A tyrosine marked the site on 4-hydroxybenzoyl-CoA thioesterase (acyl-CoA thioester hydrolase). It sat at the end of a strand whose backbone was available for pairing, next to a partly hydrophobic helical surface. An 88-residue minibinder was modelled against this site. All structures and outcomes described here were predicted by computer, and none came from an experiment.

Target sequence: MSAFQLPVRVYIEDTDAGGIVYYVNYLKYMERARSEWLRAQGITQRELFEAGIQLVVHRLECRYAKPARLDDGLEVSAAILSHGRARLQFGQAVTRRGEPLCEARVDIACVDAARLRPVAWPPALAEVLARHPSAQPQA

Starting binder: SNDADALAVLRVEATYPDDGSVLSKQTLRTRPDMPTKQAVAILVYAVKLSYPGISEKNVKKLVKYLEKNIKAAKAAGENTFIFILLFN

Initially, the binder's second strand paired with the target strand from His58 to that tyrosine, Tyr64. The binder's first helix covered target Tyr23, Val24 and Leu27, and its loops reached target Leu116 and Arg117. Each variant carried substitutions in the binder and was compared with its parent, the best design up to that point.

## Variant 1

Leu7Met + Leu49Ala changed a leucine that grazed target Arg63 and a helix leucine resting against target Glu31 and Val57. The variant ranked about level with the parent, which was retained. Met7 made no lasting contact, while Ala49 kept the packing and backbone hydrogen bond with target Val57. The lost Glu31 contact therefore seemed dispensable.

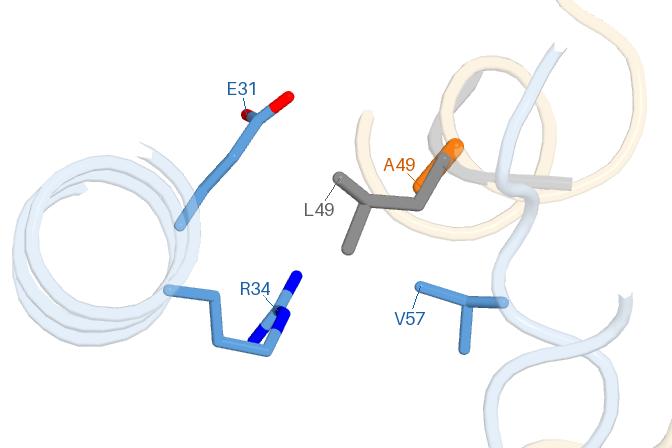
Leu49Ala is shown with the old side chain in gray, the new one in orange, and target Glu31, Arg34 and Val57 in blue. Here and below, any dashes link polar atoms that lie close in one sampled model; a bond that most other predictions lack is treated as absent in the text.

## Variant 2

Leu49Thr + Tyr51Pro altered the same helix position and a loop tyrosine lying against target Leu116. This pair ranked lower. Pro51 touched target Val56 and Leu116, but Thr49 only grazed target Glu31, and binder positions 49 and 50 lost their hydrogen bonds to target Val57. A β-branched threonine, a rigid proline or both may have distorted the end of the helix.

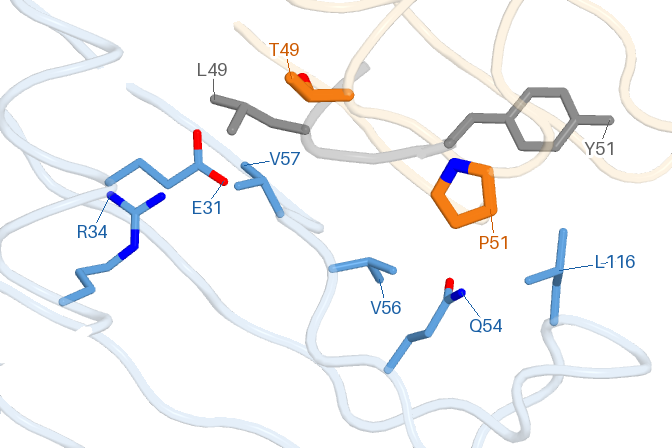
Leu49Thr + Tyr51Pro is shown with target Glu31, Val56, Val57 and Leu116.

## Variant 3

Leu7Asp + Gln38Tyr replaced the leucine near target Arg63 and a glutamine that touched target Tyr22 and Tyr23, hydrogen-bonding to the latter's backbone. The ranking hardly moved, and the parent stayed. Asp7 had no stable partner, and Tyr38 contacted only target Tyr22. The glutamine's hydrogen bond was apparently not essential.

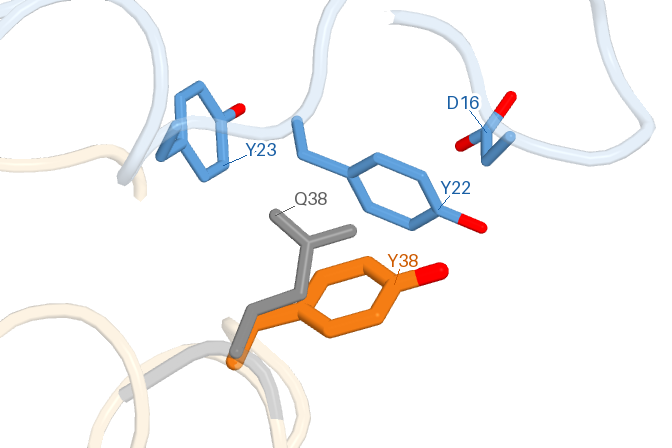
Gln38Tyr is shown beside target Asp16, Tyr22 and Tyr23.

## Variant 4

Ser24Ile + Thr27Ile fell in the binder's second strand, where Ser24 touched target His58 and Thr27 paired with the backbone of target Leu60 and Cys62. The variant ranked far lower, and no reliable binding arrangement emerged. Isoleucine usually suits strands, so added bulk or lost hydroxyl groups seemed likelier causes than backbone preference.

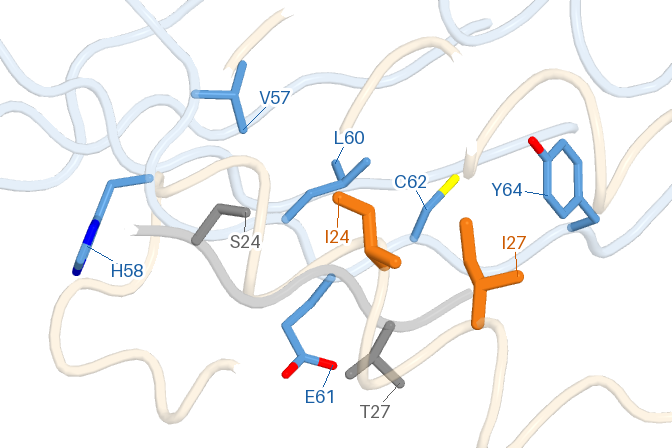
Ser24Ile + Thr27Ile is overlaid on the parent's pose, near target His58, Leu60 and Cys62.

## Variant 5

Tyr45Ile + Leu49Ala changed the helix tyrosine covering target Val24, Leu27 and Lys28, along with the leucine beside target Glu31 and Val57. It ranked far below the parent and could not be placed on the target with confidence. Because Leu49Ala had been tolerated in variant 1, suspicion fell on Tyr45Ile, which traded a broad ring for a shorter, branched side chain. A joint effect remained possible.

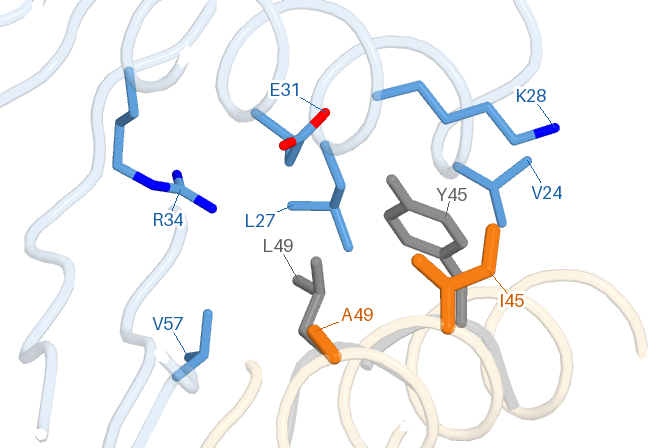
Tyr45Ile + Leu49Ala is shown with target Val24, Leu27, Lys28, Glu31 and Val57.

## Variant 6

Gln26Asn + Leu28Arg shortened a glutamine touching target Leu60 and replaced a leucine nestled among target Leu27, Cys62 and Tyr64. The result ranked far lower, with no dependable model of the complex. Burying a charge in that largely nonpolar patch was a plausible cause, although the two substitutions were not separated.

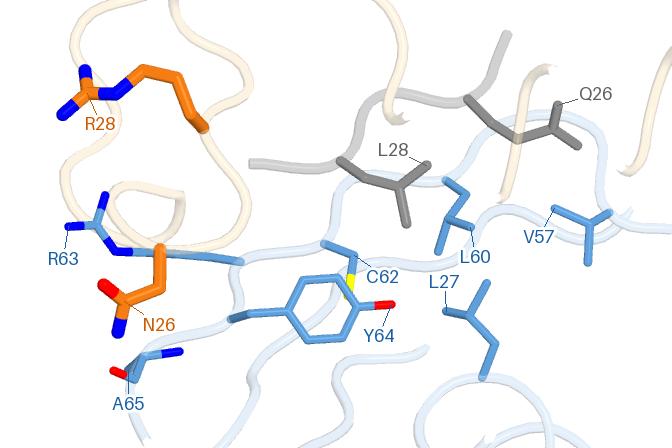
Gln26Asn + Leu28Arg is overlaid on the parent's pose, near target Leu27, Leu60, Cys62 and Tyr64.

## Variant 7

Asp5Met + Lys25Glu + Ser50Gly changed an aspartate with no regular partner, a lysine paired with the backbone of target His58 and Leu60, and a serine hydrogen-bonded to target Val57. The ranking fell steeply, and the binder's position became uncertain. The charge reversal or a glycine-loosened helix might have been responsible, but there were no contacts to decide between them.

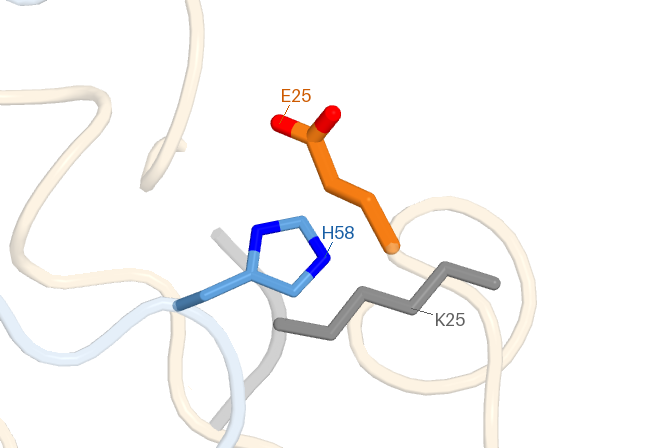
Lys25Glu is overlaid on the parent's pose, beside target His58.

## Variant 8

Ser24Ile + Thr27Ile + Arg29Lys combined the substitutions facing target His58, Leu60 and Cys62 with one at an arginine that paired with target Cys62 and Tyr64 and touched Arg63. This variant ranked far lower and lacked a trustworthy pose. The isoleucines had done the same alone in variant 4, so little could be learned about the lysine.

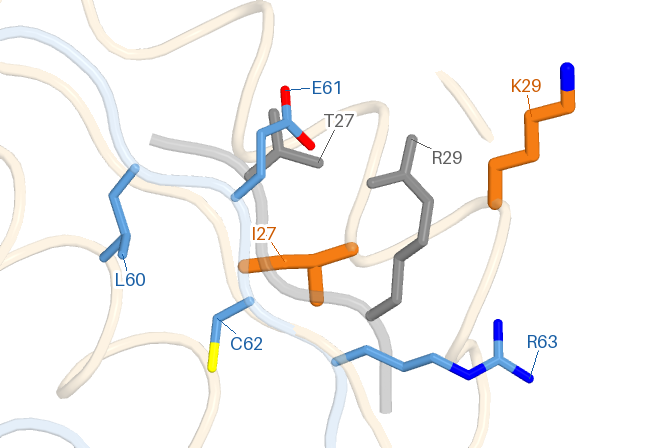
Thr27Ile + Arg29Lys is overlaid on the parent's pose, along target Leu60 to Arg63.

## Variant 9

Leu28Ile + Leu49Phe + Pro52Gly altered the leucine against target Leu27, Cys62 and Tyr64, the leucine against target Glu31 and Val57, and a proline against target Gln54 and Val56. The combination ranked far lower, leaving the complex unresolved. Altered branching, a crowding ring and a more flexible loop were all possible contributors.

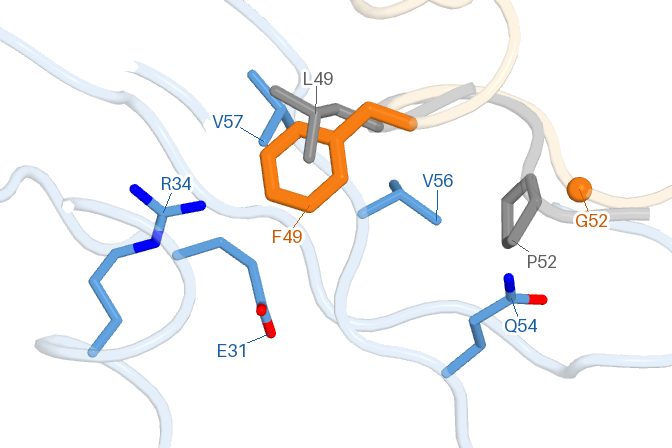
Leu49Phe + Pro52Gly is shown with target Glu31, Gln54, Val56 and Val57.

## Variant 10

Leu28Met + Asn79Gln replaced the leucine among target Leu27, Cys62 and Tyr64 and a loop asparagine with no persistent target contact. The variant ranked higher and became the parent. Met28 touched only target Tyr64, and Gln79 stayed out of the interface. Elsewhere, binder Gln26 gained contact with target Val57, and binder Phe87 with target Leu116. Flexible methionine may have let the binder settle differently, though its effect was not isolated.

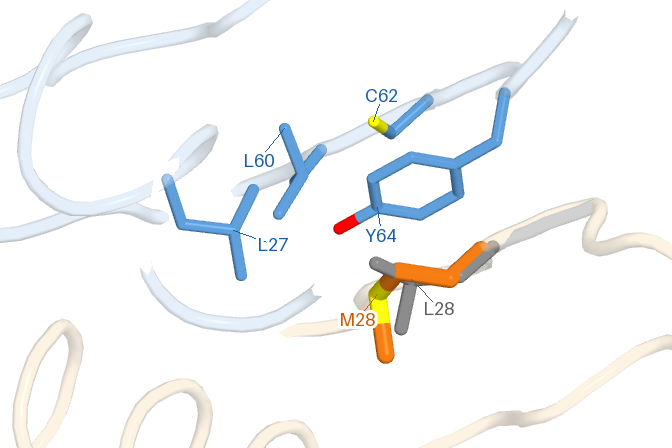
Leu28Met is shown with target Leu27, Leu60, Cys62 and Tyr64.

## Variant 11

Leu23His + Gln26Val + Thr27His changed the binder's second strand. Leu23 had hydrogen-bonded through its backbone to target His58 and touched target Leu116, Gln26 had rested on target Val57 and Leu60, and Thr27 had paired with target Leu60 and Cys62. This variant ranked far higher and was adopted as the parent.

None of the new residues held a steady contact with the target. The pose had shifted, and the binder's first strand now paired with target His58, Leu60, Cys62 and Tyr64. Binder Leu7 reached target Tyr23, while binder Asp19 lost its salt bridge to target Arg117. The substitutions probably acted indirectly, disfavoring one pairing and allowing a better-fitting one.

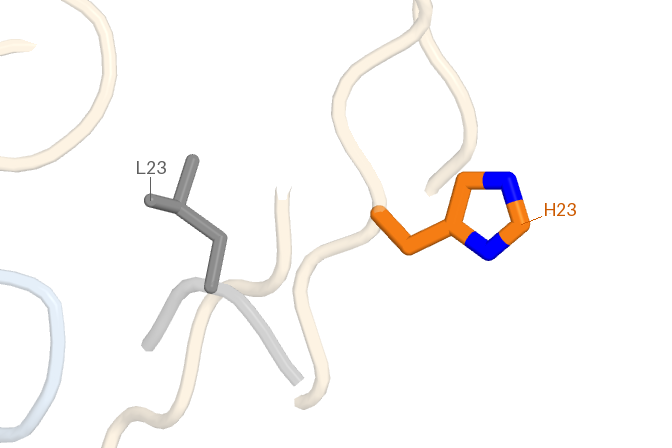
Leu23His is shown with the old binder laid onto the new pose and no target residue near enough to draw.

## Variant 12

Leu7Asn + Ala8Lys changed two residues paired with the backbone of target Tyr64. Both also packed against it, and Leu7 touched target Tyr23, Ala65 and Lys66. The pair ranked lower. Asn7 merely brushed target Tyr64, whereas Lys8 kept its pairing and added a hydrogen bond to target Tyr23. Binder Arg11 gained a salt bridge with target Glu61 but approached the like charge of target Arg63. The losses at position 7 likely outweighed the new polar contacts.

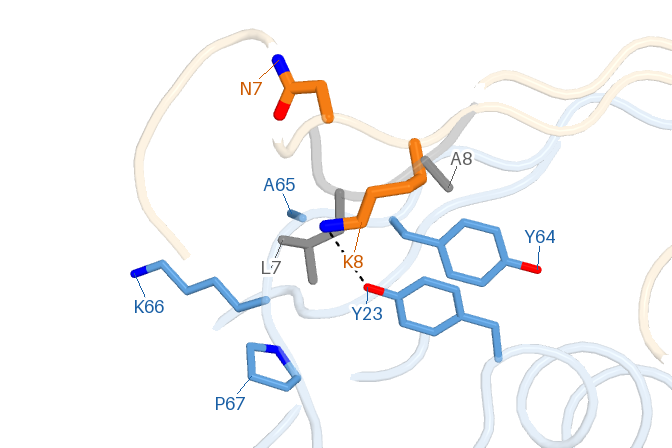
Leu7Asn + Ala8Lys is shown with target Tyr23 and Tyr64 to Pro67.

## Variant 13

Asp3Asn + Leu7Arg + Tyr45Phe replaced an aspartate grazing target Arg63, the leucine beside target Tyr23 and Tyr64, and the tyrosine over target Val24, Leu27 and Lys28. The rank was essentially unchanged, so the parent remained. Asn3 and Phe45 kept their predecessors' contacts, suggesting that the tyrosine hydroxyl mattered little. Arg7 preserved the backbone pairing, hydrogen-bonded to target Tyr23 and lay along target Ala65 to Pro67, its long aliphatic stem perhaps standing in for leucine.

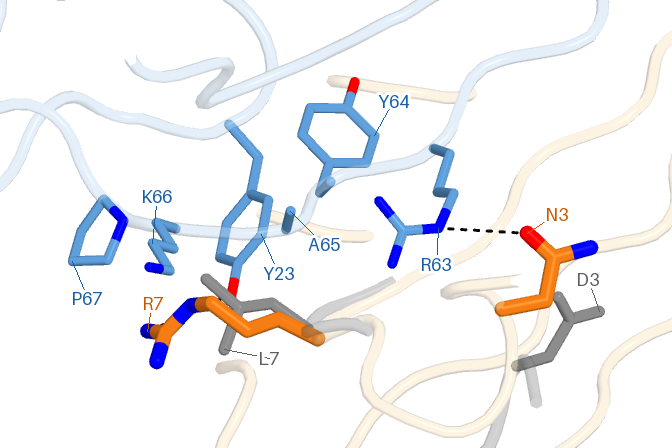
Asp3Asn + Leu7Arg is shown with target Tyr23 and Arg63 to Pro67.

## Variant 14

Ala6Phe + Leu7Met + Asp18Gln changed an alanine against target Arg63, the leucine beside target Tyr64, and an aspartate salt-bridged to target Arg117. It ranked alongside the parent and was not kept. Phe6 extended to target Tyr64 and Ala65, and Met7 added target Pro67 to the leucine's contacts, but Gln18 scarcely reached target Arg117. Extra packing may have offset the lost salt bridge, or neither mattered much.

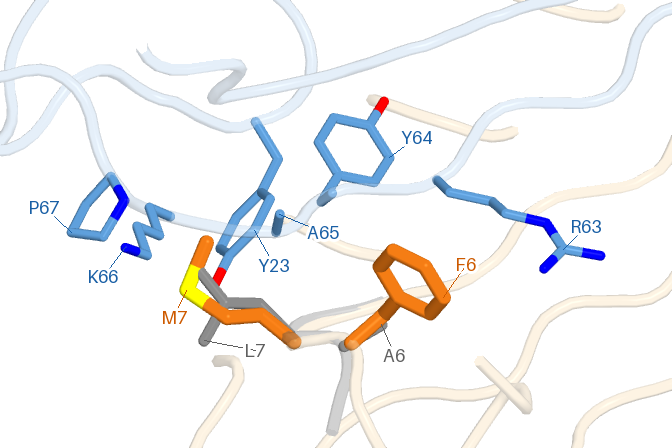
Ala6Phe + Leu7Met is shown with target Tyr23 and Arg63 to Pro67.

## Variant 15

Ala14Asn + Tyr16Pro + Gln38Glu altered an alanine paired with target His58, a loop tyrosine, and the glutamine beside target Tyr22 and Tyr23. The loop tyrosine had covered target Val56, His58 and Leu116, its backbone hydrogen-bonding to target Arg117. A lower ranking followed. Asn14 added hydrogen bonds to target Val57 and His58, and Glu38 kept the glutamine's contacts, but Pro16 disengaged and binder Asp18 lost its salt bridge. Proline, lacking both an aromatic ring and a backbone NH, was the likeliest cause.

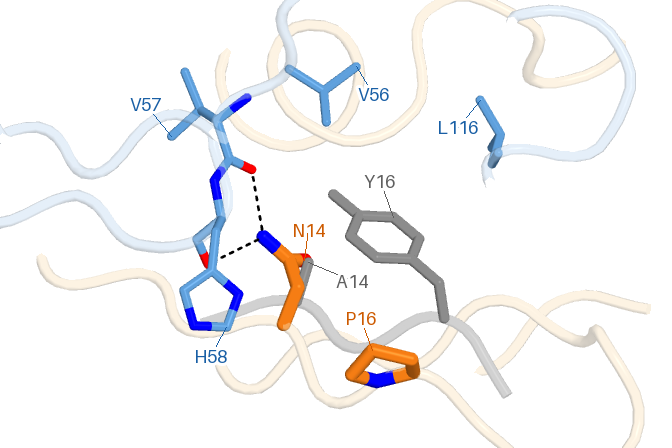
Ala14Asn + Tyr16Pro is shown with target Val56, Val57, His58 and Leu116.

## Variant 16

Glu13Lys + Pro17Ala reversed the charge of a glutamate salt-bridged to target Arg59 and replaced a proline that grazed target Arg117. The variant ranked about the same, leaving the parent in place. Lys13 now sat near a like charge, Ala17 made no lasting contact, and binder Tyr16 and Asp18 lost their bonds to target Arg117. These polar interactions seemed to contribute little, perhaps because water competed for them.

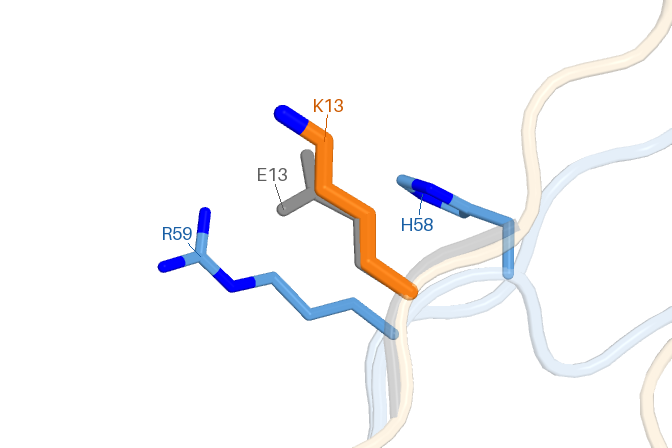
Glu13Lys is shown beside target His58 and Arg59.

## Variant 17

Leu7Phe + Tyr16Lys + Tyr45Asp replaced the leucine beside target Tyr64, the tyrosine over target Val56, His58 and Leu116, and the tyrosine over target Val24, Leu27 and Lys28. This set ranked lower. Phe7 kept its pairing but lost target Ala65 and Lys66, and Lys16 touched only target Leu116. Asp45 formed a salt bridge with target Lys28 but no longer reached target Leu27. The new charge pair apparently could not make up for the reduced packing.

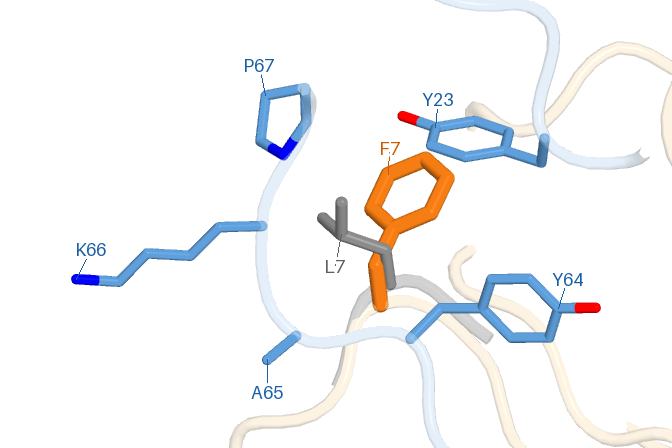
Leu7Phe is shown with target Tyr23 and Tyr64 to Pro67.

## The design and its site

The best design was variant 11, which carried Leu23His + Gln26Val + Thr27His + Leu28Met + Asn79Gln. It ranked far higher than the starting binder, and its interface was predicted with confidence.

Final binder: SNDADALAVLRVEATYPDDGSVHSKVHMRTRPDMPTKQAVAILVYAVKLSYPGISEKNVKKLVKYLEKNIKAAKAAGEQTFIFILLFN

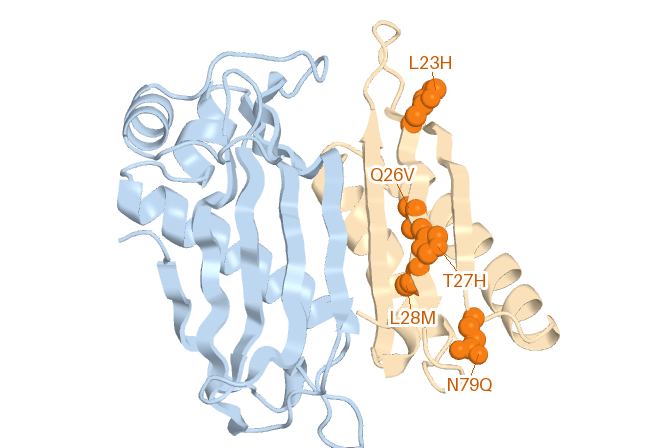
The final complex is shown with the target in pale blue, the binder in pale orange, and side chains that differ from the start as orange spheres.

The predictions favored a binder that paired a strand with the target from His58 to Tyr64 and packed side chains around that pairing. In the best design, binder residues 7, 8, 10, 12 and 14 supplied the backbone hydrogen bonds. Binder position 7 suited a side chain with a substantial aliphatic portion, such as leucine, methionine or arginine. Aromatic rings appeared preferable at binder position 16, over target Val56, His58 and Leu116, and at position 45, where tyrosine or phenylalanine covered target Val24, Leu27 and Lys28. At binder position 49, either leucine or alanine preserved the backbone bond to target Val57.

Although substitutions were tested only in combination, the predictions argued against asparagine at binder position 7, proline or lysine at 16, isoleucine or aspartate at 45, and threonine or phenylalanine at 49. New glycines or prolines near the end of the binder's first helix also accompanied lower ranks. Salt bridges to target Arg59 and Arg117 seemed optional, and predicted binding appeared to depend more on intact backbone pairing and the nonpolar packing beside it.